User: What surface of the bacterial copper chaperone PCu(A)C does this minibinder cover?

Target sequence: MRNTMKYLLGFCLAFCFSSVSYAELTVSKGHVRAVPPGQKVSVAYMTLTNNTASDIVLSGAQSPDFMSVNLHRTANIDGIMTMRAQDELRIEPSQSITLAPGGLHWMLMGLKGELKITDQVPITLIFADGSQQQLSLVVKALVN

Starting binder: QEYDLEIFYAILKYYAKKSNIPKEIKLTQKELEKFYKEYLKKGMKDEKEIVDFAKNIIKSLLQ

Here is the predicted structure of the unmutated complex.
Amino acid sequence: MRNTMKYLLGFCLAFCFSSVSYAELTVSKGHVRAVPPGQKVSVAYMTLTNNTASDIVLSGAQSPDFMSVNLHRTANIDGIMTMRAQDELRIEPSQSITLAPGGLHWMLMGLKGELKITDQVPITLIFADGSQQQLSLVVKALVN
Amino acid sequence: QEYDLEIFYAILKYYAKKSNIPKEIKLTQKELEKFYKEYLKKGMKDEKEIVDFAKNIIKSLLQ
Repeated sequence: MRNTMKYLLGFCLAFCFSSVSYAELTVSKGHVRAVPPGQKVSVAYMTLTNNTASDIVLSGAQSPDFMSVNLHRTANIDGIMTMRAQDELRIEPSQSITLAPGGLHWMLMGLKGELKITDQVPITLIFADGSQQQLSLVVKALVN
Repeated sequence: QEYDLEIFYAILKYYAKKSNIPKEIKLTQKELEKFYKEYLKKGMKDEKEIVDFAKNIIKSLLQ
């Protein structure tokens, strides 16, 4: 019986994944609005900056604290207020987009617990390329 | 207050969706401010009161 050694296939799977660029936004001023007990809806605001050399396409978000998290835009067109879901948001290289009252925001729906000032809300951003980015947003009231 | 008014609109939209209303709620800014002032004046403290108030607004807008 010849135990032929086939080989030492030296599996030098040196996975040299040096410097693979992933879609990642710089997130600043991120916060979630505090709401009274029993309210199931809040909003989140933030500034999103693309410091990469490629377009970043934000396609959604989720949080374990809510049933759903969706991007919306508030607008006032000819005196009519609207709030419409946005399927995605394209952020060009070096672009900053601010989610703020009266414009873009995260609509946070179906709150499962309470949302008290200084709580941290975990949010996962979901990009069109399937990558994800984890955030932790502080709960604030509108008082400085 | 701008933050509170946007959350109030989001509440209205949330309950329209749960009520299977197929059309976007359309309000003037003056109407939204009026309903928000009524909301604050009633001093609603729990979800049931908020839900009932929102349902009545939505019902009136669909007439």

Model: It covers a face of strands and neighboring loops. The binder's first helix crosses the target's Val41, Val43, Met83 and Met107, with the polar Arg33, Tyr45, Thr74 and His105 near its start. A binder loop follows the target strand from Ile80 to Arg84. All structures and binding effects here are predicted by computation, not measured.

User: What does Tyr3→Glu do to the binder?

Model: Tyr3, in the first helix, rests against the target's Arg33 and Pro101. The mutation is favored by the calculation, and this design becomes the parent sequence. Glu3 lies against target Tyr45 and Pro101. An acid may suit the surroundings of Arg33 better than a ring, although it forms no salt bridge there.

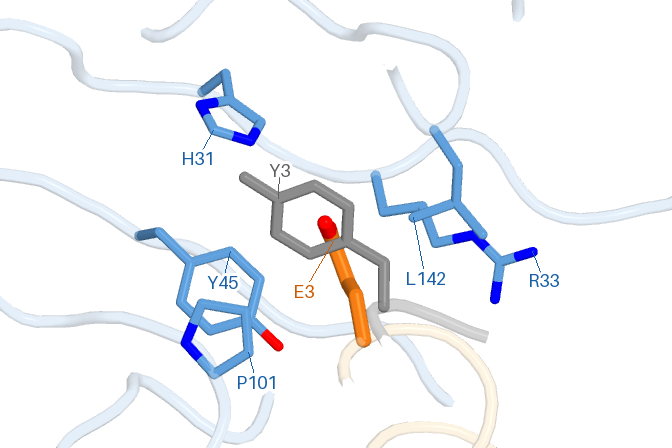
Tyr3→Glu near target Arg33, Tyr45 and Pro101, with the old side chain gray, the new one orange and target residues blue. In every panel, a dashed line is a polar contact in that particular model; a bond that most other predictions lack is treated as absent in the text.

User: What about Gln29→Pro in the second helix?

Model: Gln29 leans on target Met81. The calculation is indifferent to the swap, so the parent sequence stands. Proline keeps that contact, and its ring is probably tolerated because it sits near the start of the helix.

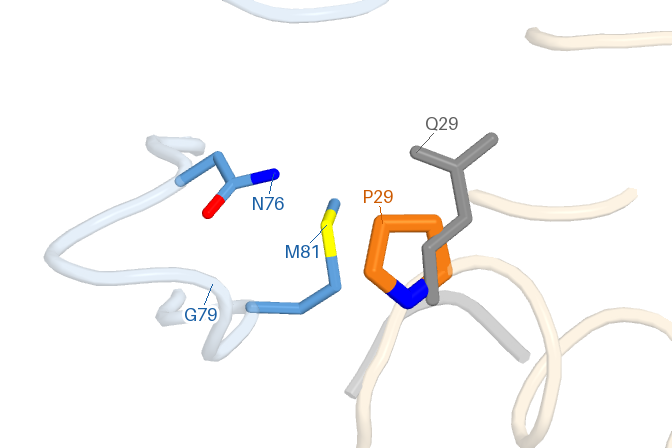
Gln29→Pro with target Asn76, Gly79 and Met81.

User: And Tyr14→Leu?

Model: Tyr14, in the first helix, covers target Val41 and Met109. Leucine is computed to be unfavorable. It only grazes Val41 and misses Met109, and binder Lys13 loses its packing against target Met83, though binder Ile7 gains target Ser42. The ring's reach seems to matter on this nonpolar patch.

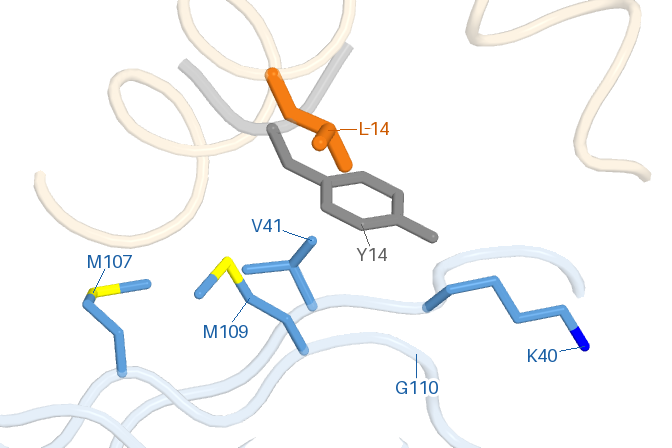
Tyr14→Leu with target Lys40, Val41, Met107 and Met109.

User: How does Ile25→Leu fare?

Model: Ile25, in the binder loop, just brushes target Met81. The design is computed to be neutral and is set aside. Leucine makes the same glancing contact, as might be expected of a similar side chain at the margin.

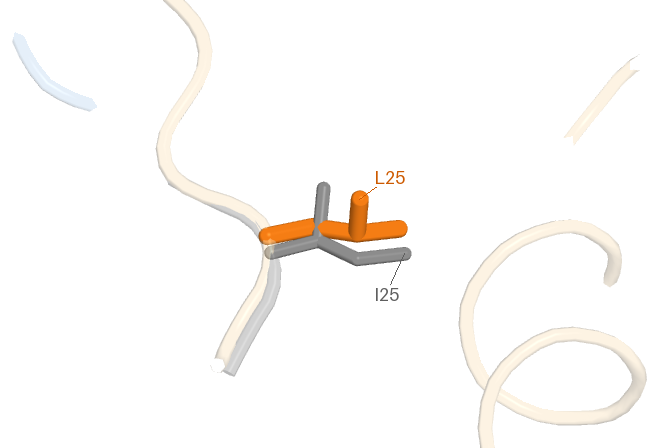
Ile25→Leu, with no target residue close enough to draw.

User: What happens with Ala10→Leu?

Model: Ala10 points from the first helix at target Met83 and Met107. Leucine is strongly disfavored by the calculation. It keeps both and adds target Val41, but binder Ile11 loses Val41, Glu6 loses target Pro101, and Glu24 loses its salt bridge to target Arg84. The extra bulk probably keeps the helix from seating closely.

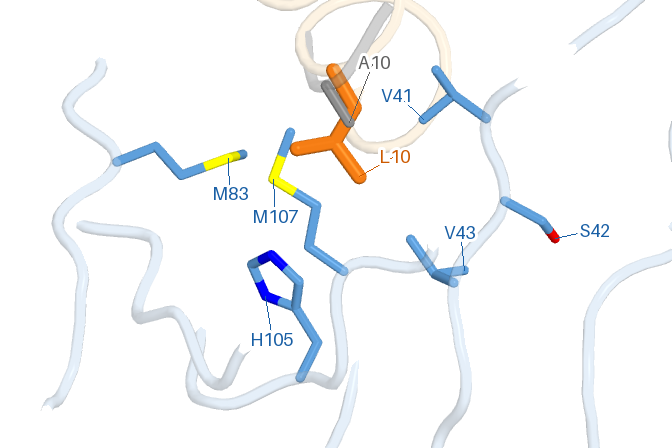
Ala10→Leu with target Val41, Val43, Met83 and Met107.

User: What does Glu24→Arg do?

Model: Glu24, in the loop, forms a salt bridge with target Arg84. Reversing the charge is computed to make little difference, and the parent sequence keeps glutamate. Arg24 finds no lasting partner on the target. The bridge apparently contributes little, perhaps because water competes for it.

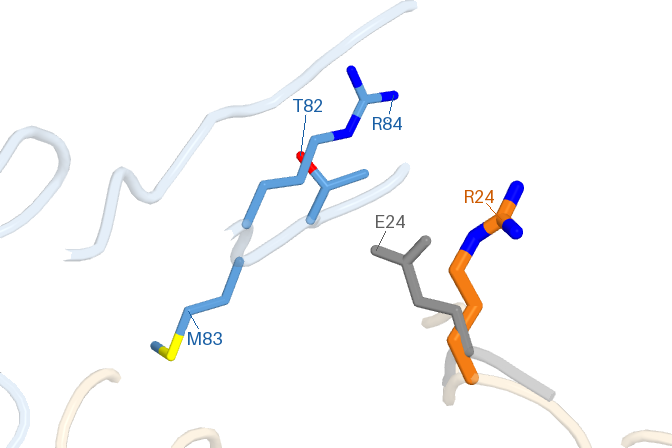
Glu24→Arg with target Thr82, Met83 and Arg84.

User: What about Glu3→Phe?

Model: Glu3 sits against target Tyr45 and Pro101. The calculation disfavors phenylalanine. It leaves both for a faint contact with target Leu142, and binder Ile11 comes off target Val41. As the comparison with tyrosine suggested, a ring seems less suitable here than an acid.

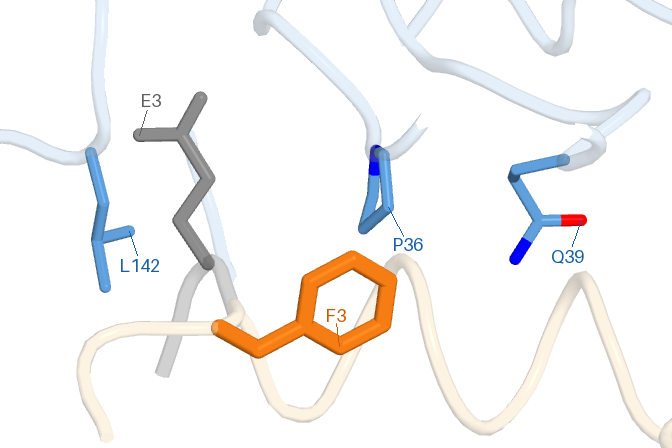
Glu3→Phe with target Pro36, Gln39 and Leu142, the old binder laid onto the new pose.

User: And Ile57→Thr in the third helix?

Model: Ile57 has no persistent contact with the target. The mutation is computed to be strongly favorable, and it joins Glu3 in the parent sequence. Thr57 also stays clear of the target. Elsewhere, binder Tyr9 gains a hydrogen bond to the backbone of target Met83, Lys13 meets target His72, and Glu24 settles against target Arg84. A smaller residue may let the binder's helices sit differently, but that is an inference.

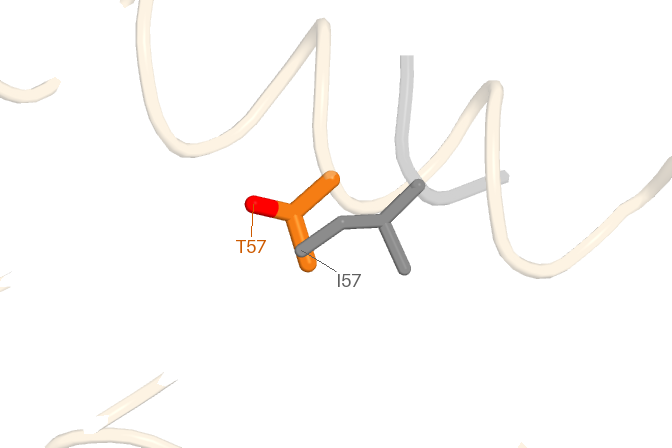
Ile57→Thr, with no target residue near enough to show.

User: What comes of Tyr39→Pro?

Model: Binder Tyr39, in the second helix, hydrogen-bonds to target Gln39. Proline is heavily disfavored by the calculation, which can no longer place the binder reliably. Proline cannot donate a backbone hydrogen bond and probably disrupts the helix, so this says little about the tyrosine's own contact.

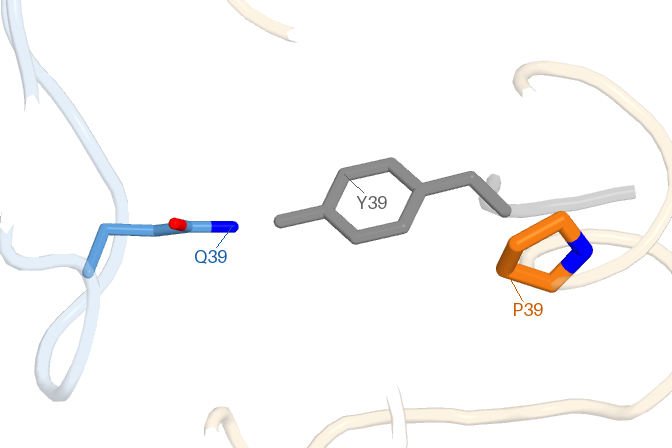
Binder Tyr39→Pro with target Gln39.

User: How about Ile11→Val?

Model: Ile11, in the first helix, touches target Gln39 and Val41. The computed result is essentially unchanged, so isoleucine stays. Valine keeps Gln39 but no longer reaches Val41, which suggests that this contact is dispensable by itself.

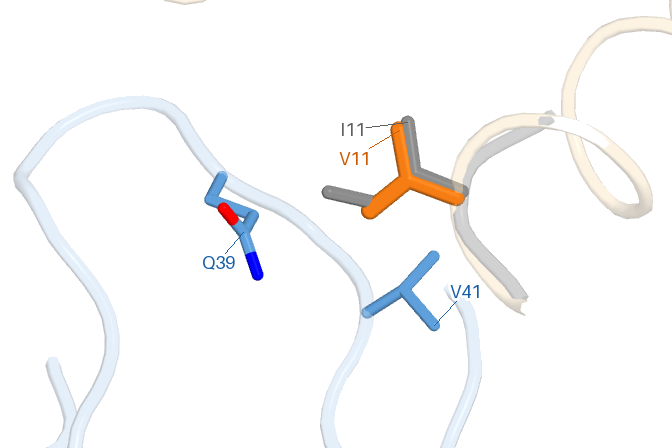
Ile11→Val with target Gln39 and Val41.

User: What does Ile25→Leu do now that the parent sequence has Thr57?

Model: Ile25 still only skims target Met81. The calculation again shows no real preference, and the mutation is not kept. Leucine skims Met81 too, so the two isomers look interchangeable in both backgrounds.

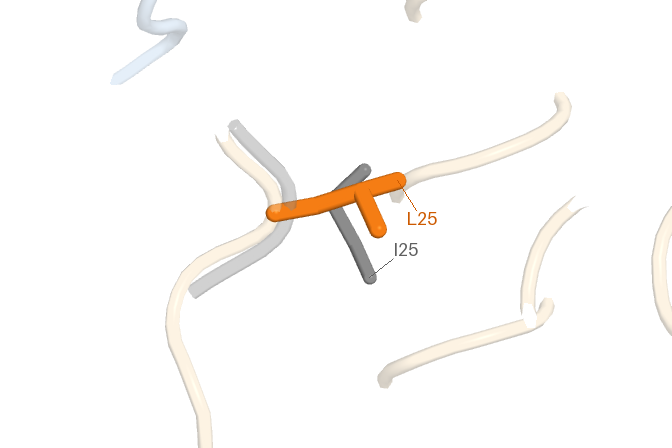
Ile25→Leu in the Thr57 background, with no target residue close enough to draw.

User: And Leu32→Tyr?

Model: Leu32, in the second helix, nestles against target Met81. Tyrosine is computed to be highly unfavorable. It makes no stable target contact, binder Tyr9 loses its packing and hydrogen bond with Met81, and Glu6 loses its bond to target His105. Binder Leu5 picks up target Met81 and Met83, and Glu2 meets target Gly102. The ring probably does not fit around Met81 and forces a rearrangement.

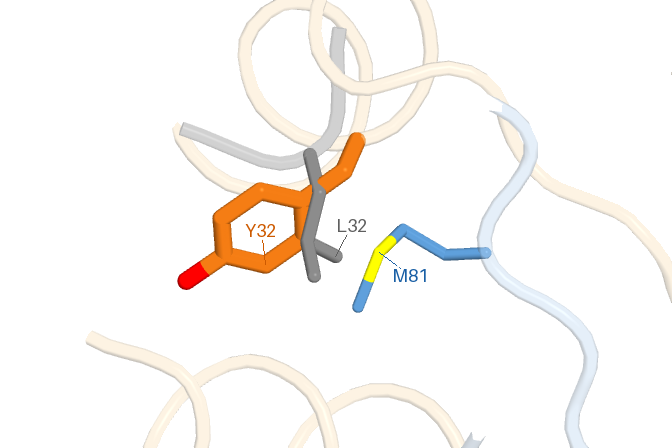
Leu32→Tyr with target Met81.

User: What happens with Glu6→Asn?

Model: Glu6, in the first helix, hydrogen-bonds to target Tyr45, Thr74, His105 and the backbone of Gly102, and lies against Pro101. Asparagine is disfavored by the calculation. It keeps these contacts except the Gly102 bond. Binder Asp4 takes over from Glu3 at target Tyr45, while Ala10 loses target Met83. Glutamate's length, charge or both may suit this polar pocket better.

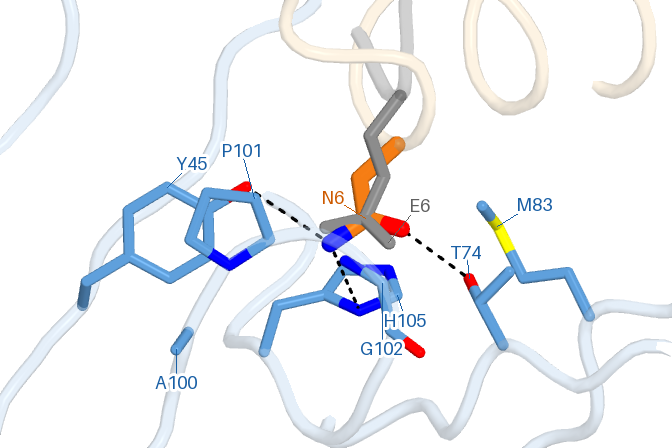
Glu6→Asn with target Tyr45, Thr74, Pro101, Gly102 and His105.

User: What about Tyr9→Trp?

Model: Tyr9 lies along target Met81, Thr82 and Met83, hydrogen-bonding to the backbone of both methionines. The calculation disfavors tryptophan by a wide margin. Only packing against Met83 survives, and binder Glu24 and Lys26 ease away from the same strand. Tyrosine's hydroxyl can both donate and accept hydrogen bonds, which the bulkier indole probably cannot mimic here.

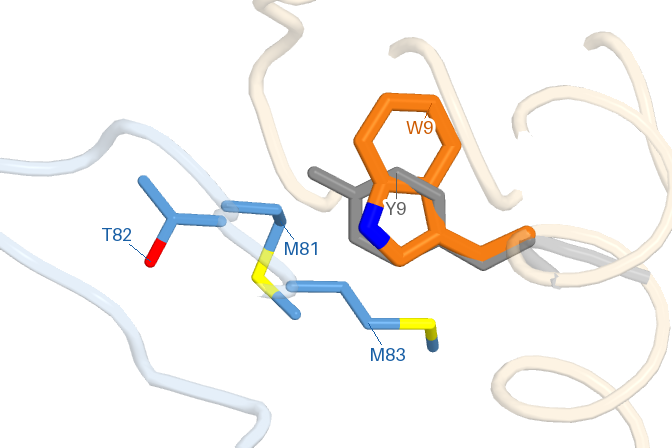
Tyr9→Trp with target Met81, Thr82 and Met83.

User: And Lys13→Thr?

Model: Lys13 stretches from the first helix over target His72, Met83 and Met107, and hydrogen-bonds to the Met83 backbone. The mutation is computed to be about neutral and is not carried forward. Threonine retains only Met107. The contacts do not explain why so much is lost at so little predicted cost.

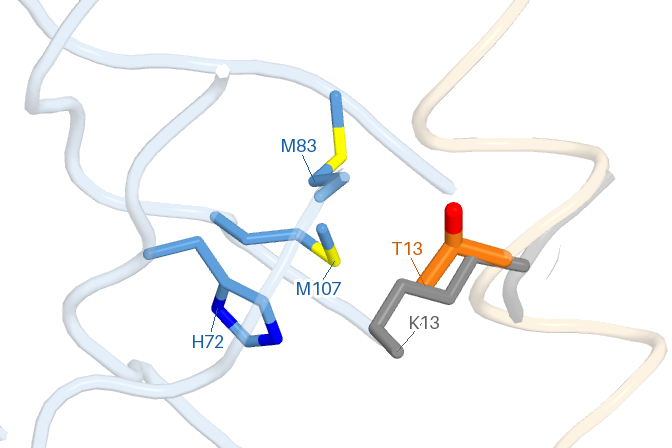
Lys13→Thr with target His72, Met83 and Met107.

User: How does Glu3→Trp fare?

Model: Glu3 contacts target Tyr45 and Pro101 in this parent sequence too. Tryptophan is computed to be very unfavorable. It finds no regular partner, and the binder loses the Glu6 bond to target His105, the Tyr9 bond to target Met83 and the Ile11 contact with target Val41. All the aromatics tried here trail glutamate, possibly because they disturb the helix's placement.

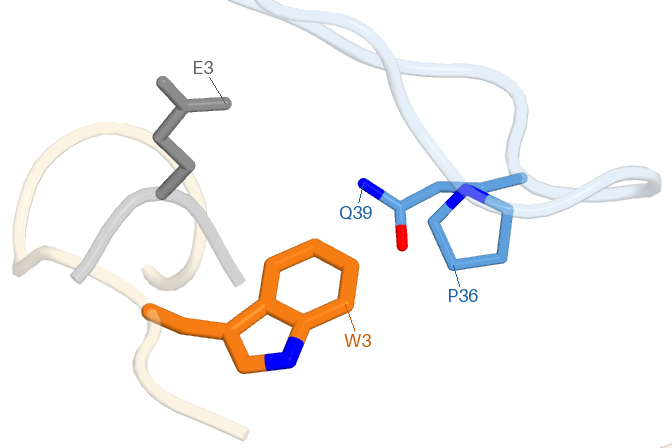
Glu3→Trp with target Pro36 and Gln39, the old binder laid onto the new pose.

User: What does Asp46→Tyr do?

Model: Asp46, in the loop before the third helix, lightly touches target Pro37 and Gly38. Tyrosine is disfavored by the calculation. It only brushes Gly38, which binder Glu47 now loses. Aspartate often caps the start of a helix, so the cost may lie partly within the binder.

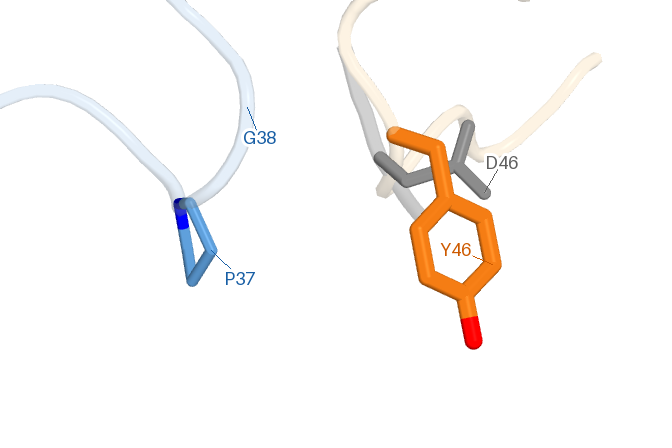
Asp46→Tyr with target Pro37 and Gly38.

User: And Asp4→Phe?

Model: Asp4, in the first helix, forms a salt bridge with target Arg33 and touches Leu142. Phenylalanine is computed to be strongly unfavorable. It spreads over target Leu142, Val143 and Asn144, but the bridge is gone. Despite gains elsewhere, including binder Gln29 bonding to target Asn76, Glu6 loses its bond to target His105 and Tyr9 its bond to target Met83. The ring may draw the helix away from its polar anchors.

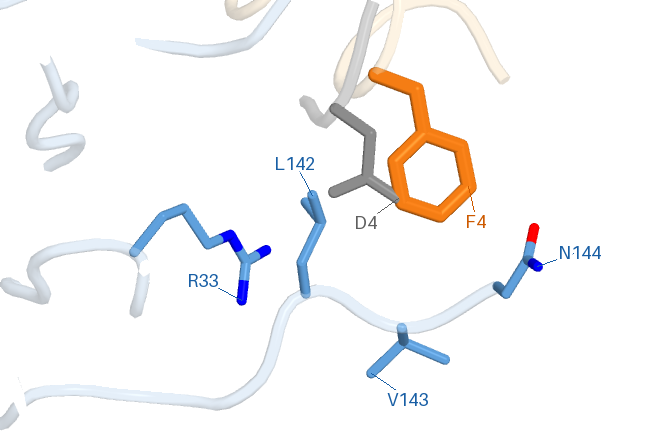
Asp4→Phe with target Arg33, Leu142, Val143 and Asn144.

User: Which design comes out best overall?

Model: The one carrying Tyr3→Glu and Ile57→Thr. The calculation strongly favors it over the start and models its interface with confidence.

Final binder: QEEDLEIFYAILKYYAKKSNIPKEIKLTQKELEKFYKEYLKKGMKDEKEIVDFAKNTIKSLLQ

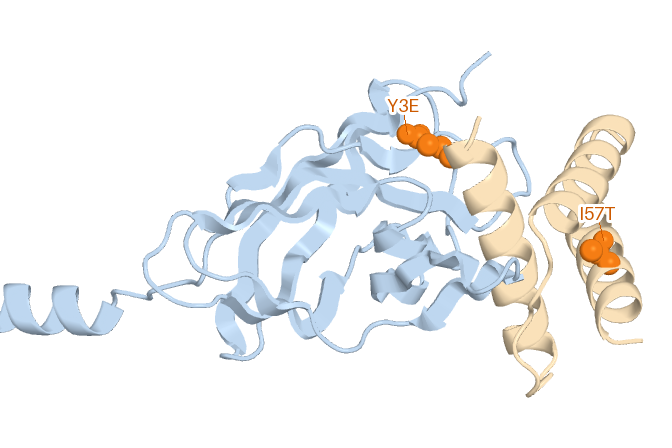
The final complex, with the target pale blue, the binder pale orange and the side chains that differ from the start as orange spheres.

User: So what does this target want from a binder?

Model: The predictions favor a first helix with an acidic start: Glu3 beside target Tyr45 and Pro101, Asp4 paired with target Arg33, and Glu6 in the pocket of target Tyr45, Thr74, Gly102 and His105. Further along, they favor Tyr9 bonding to the target's Met81 and Met83 backbone, a small Ala10 against target Met83 and Met107, and Tyr14 spanning target Val41 and Met109. Leu32 suits target Met81. Away from the interface, they prefer threonine to isoleucine at binder position 57.

Binder positions 11, 13, 24, 25 and 29 tolerate the substitutions tried. The predictions argue against aromatics at 3, 4, 32 and 46, extra bulk at 9 and 10, the shorter asparagine at 6 or leucine at 14, and proline at 39 within the second helix.